# A nanobody against a Streptomyces DUF6924 protein

The target is a DUF6924 domain-containing protein from Streptomyces.

Target sequence: MDAALVVRTDYGHEPIWRAIVTELTQPWGEDDERAALVHIVDDPAWSDATVEEIRAAAQAGDRTVFLVDSTAIRHSHFAMLAVDLDTTEETIPGQGTFRLEPAAVQEVHMQRFIDNVSFTDYIDQAARDPDNIVWSPY

Starting nanobody, numbered sequentially along the chain: QVQLVESGGGLVQPGGSLRLSCVDSRSILGTASNNWYRQAPGKERELVAALYPLGGAKYADSVKGRFTISRDNAKNTVYLQMRDLKPEDTAVYYCNLALLRAGGGNPWGQGTQVTVSS

Structure prediction before any mutation:
Amino acid sequence: MDAALVVRTDYGHEPIWRAIVTELTQPWGEDDERAALVHIVDDPAWSDATVEEIRAAAQAGDRTVFLVDSTAIRHSHFAMLAVDLDTTEETIPGQGTFRLEPAAVQEVHMQRFIDNVSFTDYIDQAARDPDNIVWSPY
Amino acid sequence: QVQLVESGGGLVQPGGSLRLSCVDSRSILGTASNNWYRQAPGKERELVAALYPLGGAKYADSVKGRFTISRDNAKNTVYLQMRDLKPEDTAVYYCNLALLRAGGGNPWGQGTQVTVSS
């Protein structure tokens, strides 16, 4: 399983960014027995890049990309944006994304990698949540 | 490894124009952010312009309205058109490709000197 792809698109709040990276790199799973496996893109060239620009840069084999954008930086739970990479064209506004807490990234990445949970199932899960995000199940 | 070669730098008077070119030997421009950075003596390297795969462009505030980034995919070349040049634009200009997954790091050119002086 390739590392979870995380892309920084907000470059204005370094201390908050570092806190999110710390959370992304924590052990995960039921008893924290799984080492975090993340590939972090921290390059100002991606500052304020749109979801469509990120999708167009995606490489074969990636199923999901996780963005730390301006919304995540200001969010009370630092909810990142998950972007579906199994489609190359967006036809309905709001399709192909959902919000998740940083602690949920590894689980979502793994479940998508093994085809256990569909991207649409995560969209539905977020929509039913009072805060409209996907939480870590641990 | 991708090889990037910059050209088009030189000495120019204030108010003048230059066009920088960056040729990509591996033709991966369409899947990367195509970037120009610059570094002036004693200063940190800074992003000047970025061109995304779908054609969106962004610029540092200090160059907006004066610089234009563009790409010719048939020639595997990224350009930086610089107009109304000022002494503070004096720097080594580097092209760079930012990839989402870069084995061995993002490719960089060797740089081209731009000097704006009367």

All structures and outcomes here are computed, not measured, and may not reflect real binding.

## CDR3 and its neighbours in CDR1

Provided the binder carries Thr31 to Phe and Arg101 to Trp, its hold on the target is predicted to loosen greatly. In the starting design, which is the first template, Thr31 of CDR1 only grazes the target. Arg101 of CDR3 forms a salt bridge with target Asp62, rests against Leu5 and hydrogen-bonds to the Ala3 backbone, while its own backbone bonds to target Gln59. The variant cannot be placed reliably. Tryptophan cannot replace the charge pair, but either mutation could be responsible.

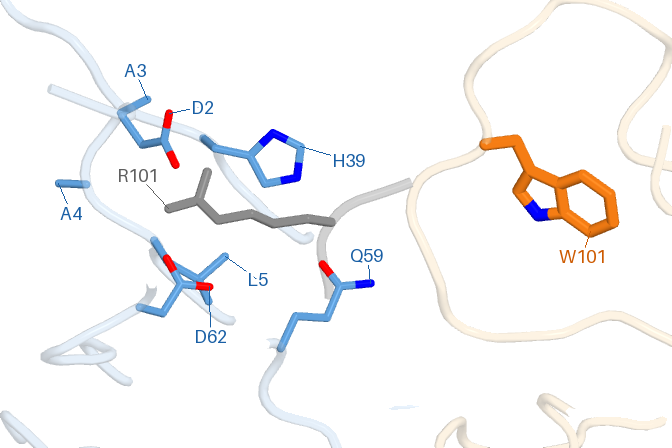
Arg101 to Trp, laid onto the template's pose, with the old side chain gray, the new one orange and target residues, including Ala3, Gln59 and Asp62, blue. Here and below, any dashes link polar atoms that lie close in one sampled model; the text follows the consensus of the predictions, so the two can differ.

Next to the template, the variant with Ser33 to Leu and Leu100 to Thr is expected to bind far worse. Both original residues lean on target Trp46, and Leu100 also reaches target Leu5, Val7 and Ala57, a hydrophobic pocket between strand and helix. No dependable binding geometry emerges. Threonine may be too small and polar for the pocket, or leucine at 33 may crowd Trp46.

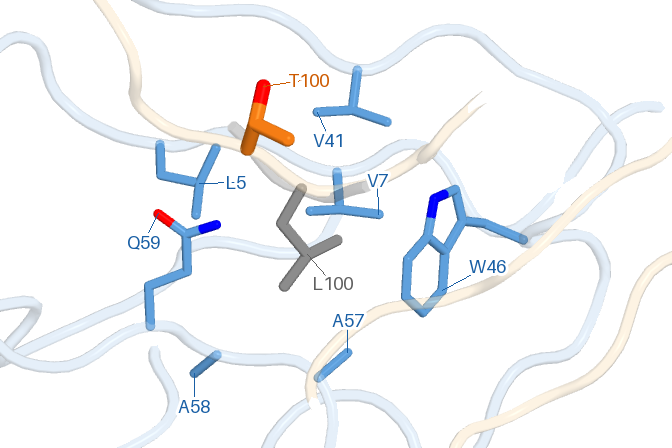
Leu100 to Thr among target Leu5, Val7, Trp46 and Ala57.

Arg101 to Ser, on its own, is modelled as a worse binder. Serine touches target Gln59 and makes a backbone hydrogen bond to His39, which binder Leu100 ceases to make. The links to target Asp62 and Ala3 disappear, suggesting that arginine's reach and positive charge matter beside this acidic loop.

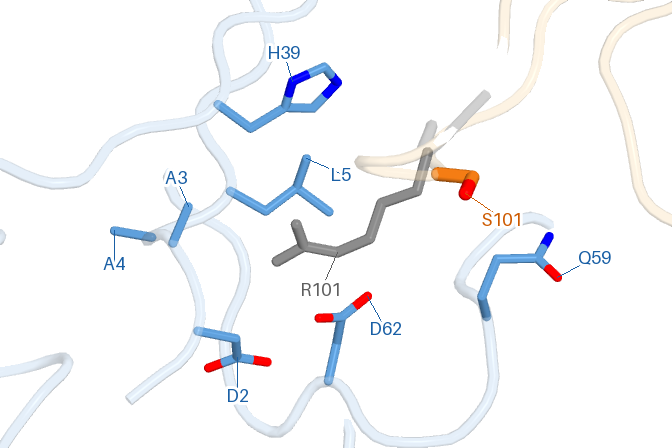
Arg101 to Ser near target Ala3, His39, Gln59 and Asp62.

Leu100 to Trp: a worse binder, by prediction. The indole keeps leucine's contacts and adds target Val41, Ile54, Ala58 and Val65, so lost contact does not explain the result. So large a ring may fit the pocket only with strain.

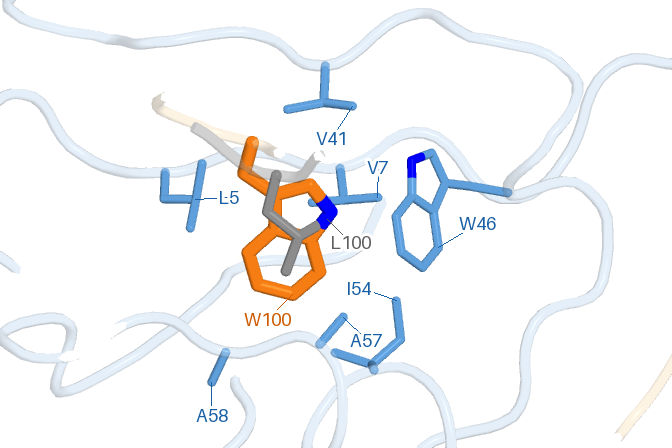
Leu100 to Trp among target Val41, Trp46, Ile54 and Ala58.

Should Ser33 to Ala and Leu100 to Phe be made, recognition of the target is predicted to improve. Ala33 stays against target Trp46, now without a hydroxyl beside the ring. Phe100 extends to target Val41, Ile54 and Ala58, and its backbone bonds to Gln59 as well as His39. Both mutations plausibly suit a nonpolar surface, and neither can be credited alone. This variant becomes the template.

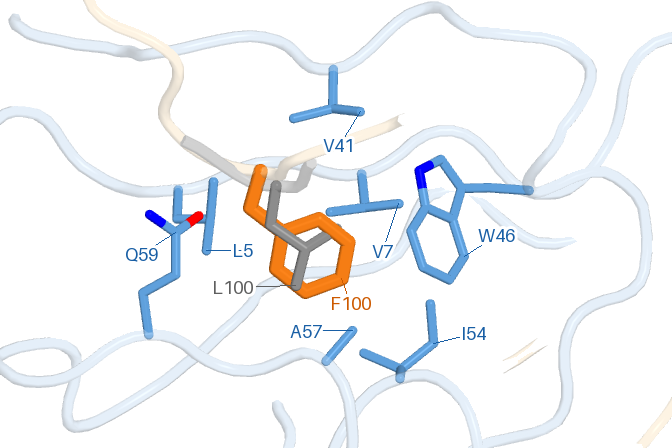
Leu100 to Phe among target Val41, Trp46, Ile54 and Gln59.

The binder with Arg101 to Ile is expected to underperform the template by a wide margin. Isoleucine can neither pair with target Asp62 nor offer a side-chain hydrogen bond to Ala3, and the complex has no convincing arrangement. As with serine, the likely cause is the loss of arginine's polar anchoring.

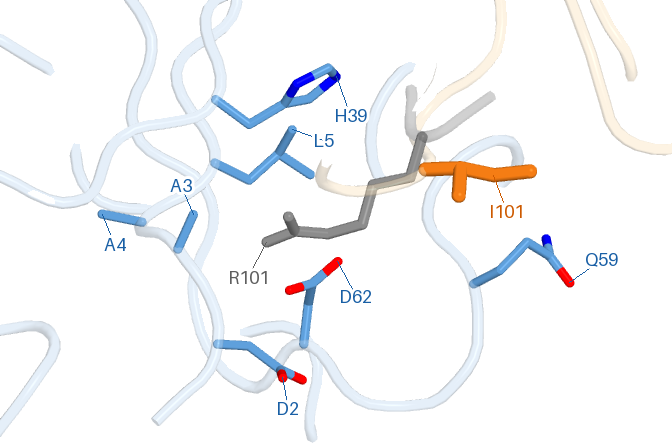
Arg101 to Ile near target Ala3, Gln59 and Asp62.

## CDR1, CDR2 and the surface around target Trp46

With Tyr52 to Leu in place, the binder's modelled hold tightens. In CDR2, tyrosine hydrogen-bonds to the backbone of target Ala45 and lies against Ala45, Trp46 and Glu53; leucine keeps only Trp46 and Glu53. Binder Asn106 also loses its bond to target Asp43. However, binder Leu47, Ala50 and Pro53 now meet target Pro44, Ala45 and Trp46, respectively, so the smaller side chain may let its neighbours settle closer. Leu52 is carried forward.

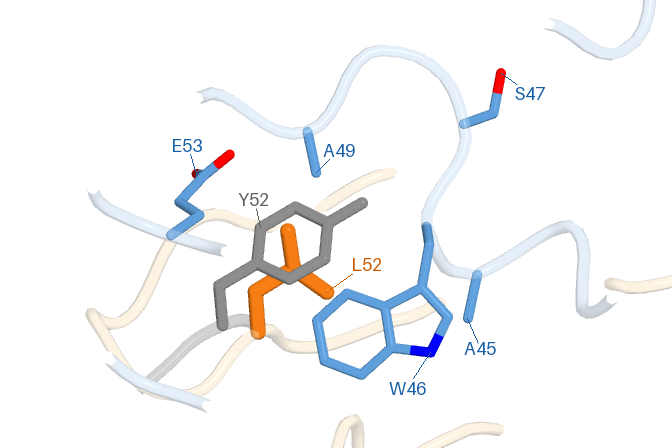
Tyr52 to Leu beside target Ala45, Trp46 and Glu53.

Compared with this new template, the Thr31 to Tyr variant is predicted to bind worse. Threonine now sits against target Ala57, whereas tyrosine merely brushes Ala56 and Ala57, and binder Phe100 loses its backbone bond to target Gln59. A bulky ring at the end of this target helix may disturb the seating of CDR3.

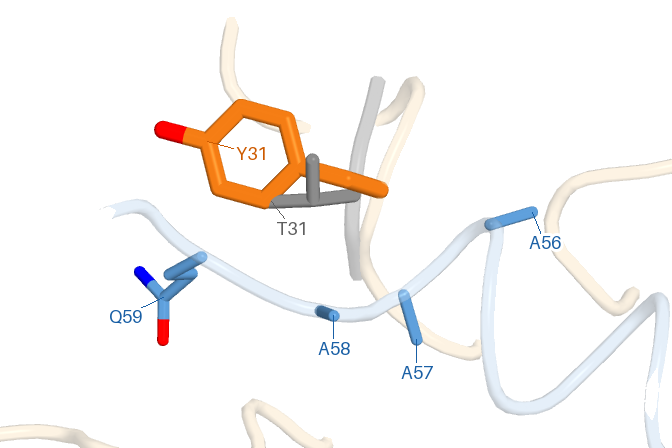
Thr31 to Tyr near target Ala56, Ala57 and Gln59.

Thr31 to Pro with Lys58 to Tyr is modelled as a far worse binder. Pro31 loses the packing against target Ala57, as does binder Pro53. In CDR2, Tyr58 gives up lysine's hydrogen bond to the backbone of target Ser47 and only skims the surface. Lysine's flexible amine probably suits exposed carbonyls better, although proline could also distort CDR1.

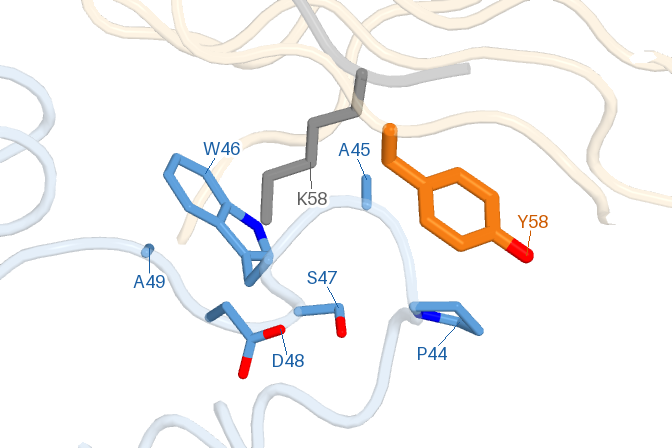
Lys58 to Tyr beside target Pro44, Ala45 and Ser47.

Leu54 to Tyr with Phe100 to Thr: a far worse binder, as computed. In the template, Leu54 lies along the target helix at Glu52, Glu53 and Ala56, while Phe100 fills the pocket. The variant finds no trustworthy placement, like the earlier one with Thr100. That points toward an underfilled pocket, but threonine has a companion mutation each time.

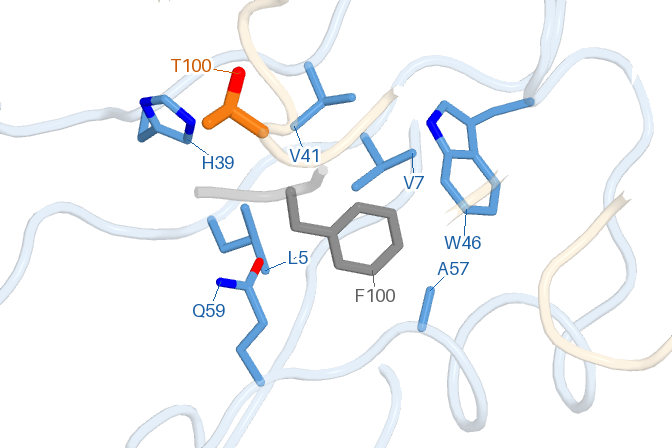
Phe100 to Thr, laid onto the template's pose, among target Leu5, Val7, Val41 and Trp46.

If Ala50 to Thr and Gly56 to Arg are made, recognition is expected to improve. Gly56 scarcely reaches target Glu53, whereas arginine forms a salt bridge with it and hydrogen-bonds to the Asp48 backbone. Binder Thr50 keeps the contact with target Ala45, whose backbone gains a bond from binder Lys58, while framework Tyr37 loses its bond to target Asp43. The new charge pair on this acidic surface is an appealing explanation, though threonine's share is unknown. Both mutations enter the template.

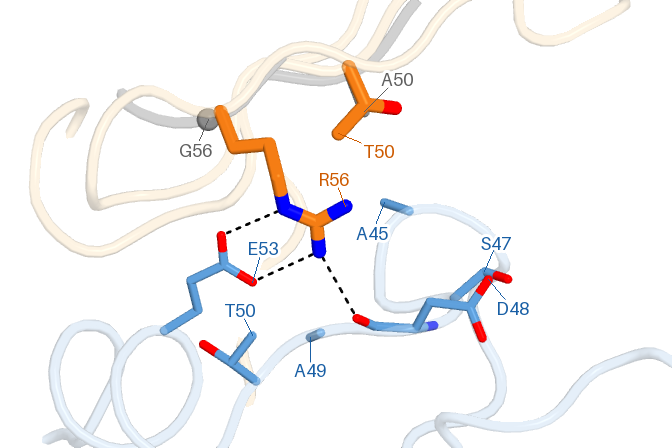
Gly56 to Arg and Ala50 to Thr with target Ala45, Asp48 and Glu53.

The binder with Ala32 to Leu falls short of the template in predicted binding. This CDR1 alanine makes only glancing contact with target Trp46, and leucine makes no consistent contact at all. The contacts explain little here; the larger side chain may alter the loop's own shape.

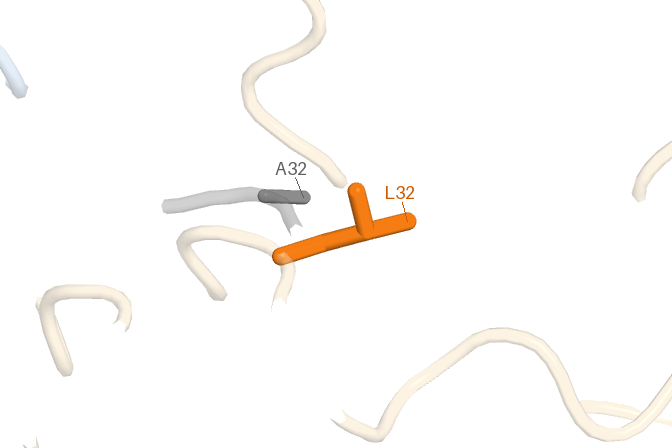
Ala32 to Leu, with no target residue close enough to be drawn.

Provided the binder has Thr50 to Ile and Leu52 to Tyr, its hold is expected to loosen sharply. Ile50 still touches target Ala45. Tyr52 recovers its bond to the Ala45 backbone, and binder Asn106 its bond to target Asp43. Yet binder Pro53 leaves target Trp46, and binder Lys58 loses its bond to Ala45. This partly reverses the rearrangement seen with Leu52 and fits the idea that tyrosine holds its neighbours away, although isoleucine may contribute.

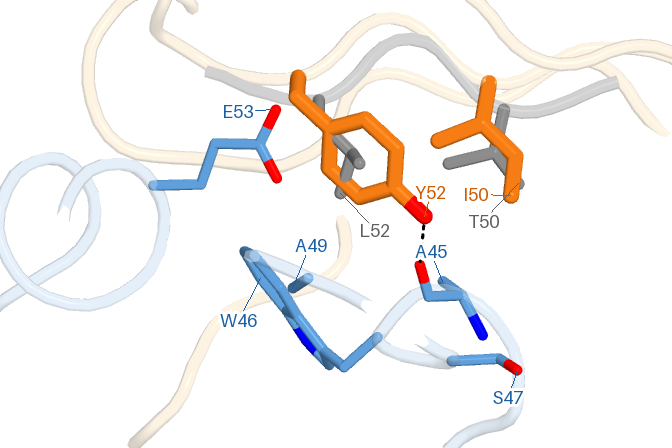
Leu52 to Tyr and Thr50 to Ile beside target Ala45, Trp46 and Glu53.

## The hydrophobic pocket and its rim

Next to the template, the variant with Ala98 to Leu and Phe100 to Ile binds far worse in the model. In CDR3, Leu98 presses a nonpolar side chain against charged target Asp43, which alanine hardly approaches. Ile100 loses target Val41 and Ala58, along with the backbone bonds to His39 and Gln59. Either covering the carboxylate or branching close to the backbone at 100 could be costly.

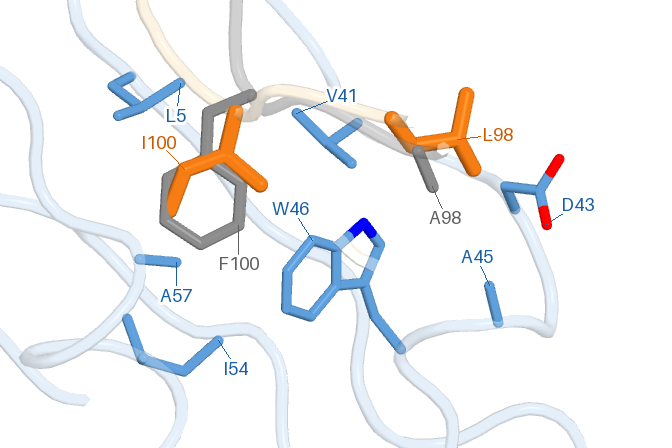
Phe100 to Ile and Ala98 to Leu with target Val41, Asp43, Trp46 and Ile54.

Phe100 to Leu is predicted to be a roughly neutral change. Leucine gives up target Val41, Ile54, Ala58 and the bond to Gln59, but retains Leu5, Val7, Trp46, Ala57 and the bond to His39. Binder Arg101 regains target Leu5, and binder Asn106 bonds to target Asp43, perhaps in compensation. Phenylalanine's wider reach thus brings no clear advantage here, hinting that Ala33 mattered in their earlier joint gain, though on a different template. Phe100 stays.

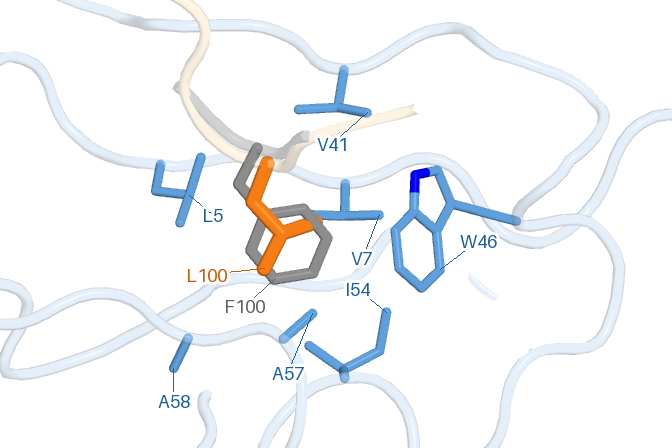
Phe100 to Leu among target Leu5, Val7, Trp46 and Ala57.

Leu52 to Arg with Phe100 to Tyr: far weaker predicted binding. Arg52 adds salt bridges with target Asp48 and Glu53 and bonds to the Ala45 and Ser47 backbones. Tyr100 keeps phenylalanine's contacts and adds a bond to the backbone of target Ile54. Binder Lys58 trades its bond to target Ala45 for a salt bridge with Asp48. These apparent gains do not account for the outcome. Burying a hydroxyl in the pocket, or a charge against target Trp46, may cost more in lost hydration than the bonds repay.

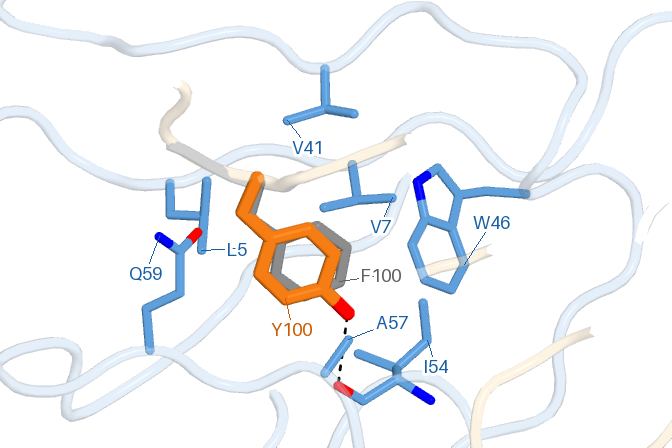
Phe100 to Tyr among target Val7, Val41, Trp46 and Ile54.

## The whole interface

The best design carries Ser33 to Ala, Ala50 to Thr, Tyr52 to Leu, Gly56 to Arg and Leu100 to Phe. It is predicted to bind far better than the start, with a confidently modelled interface.

Final sequence: QVQLVESGGGLVQPGGSLRLSCVDSRSILGTAANNWYRQAPGKERELVATLLPLGRAKYADSVKGRFTISRDNAKNTVYLQMRDLKPEDTAVYYCNLALFRAGGGNPWGQGTQVTVSS

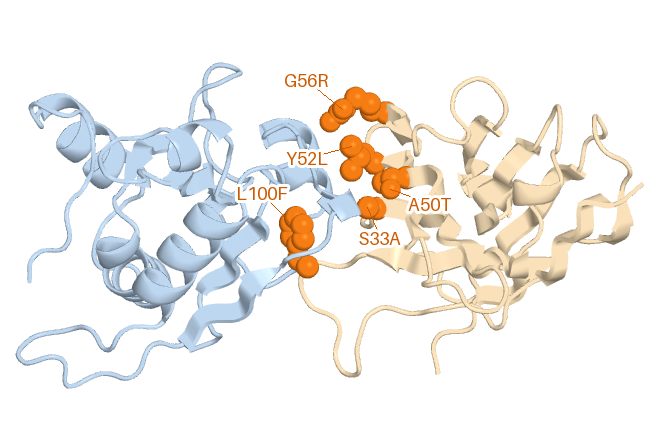
The final complex, with the target pale blue, the binder pale orange and the side chains that differ from the start as orange spheres.

The predictions favor a binder anchored through CDR3, with phenylalanine or leucine at 100 in the hydrophobic pocket and arginine at 101 paired with target Asp62. Around target Trp46 they favor modest nonpolar side chains: leucine at 52 and, less certainly, alanine at 33. Binder Pro53 and Leu54 cover the adjoining helix, while the long, positive Arg56 and Lys58 supply the polar contacts, with target Glu53 and the exposed backbone from Pro44 to Asp48. The benefit of Arg56 is seen only together with binder Thr50.

They disfavor replacing Arg101, and adding bulk as Trp100, Tyr31, Leu32 or Tyr52. Threonine, isoleucine or tyrosine at 100, arginine at 52, tyrosine at 58 and leucine at 98 are also suspect, though each appears only in paired mutations. On this target, extra contacts and hydrogen bonds do not by themselves bring stronger predicted binding.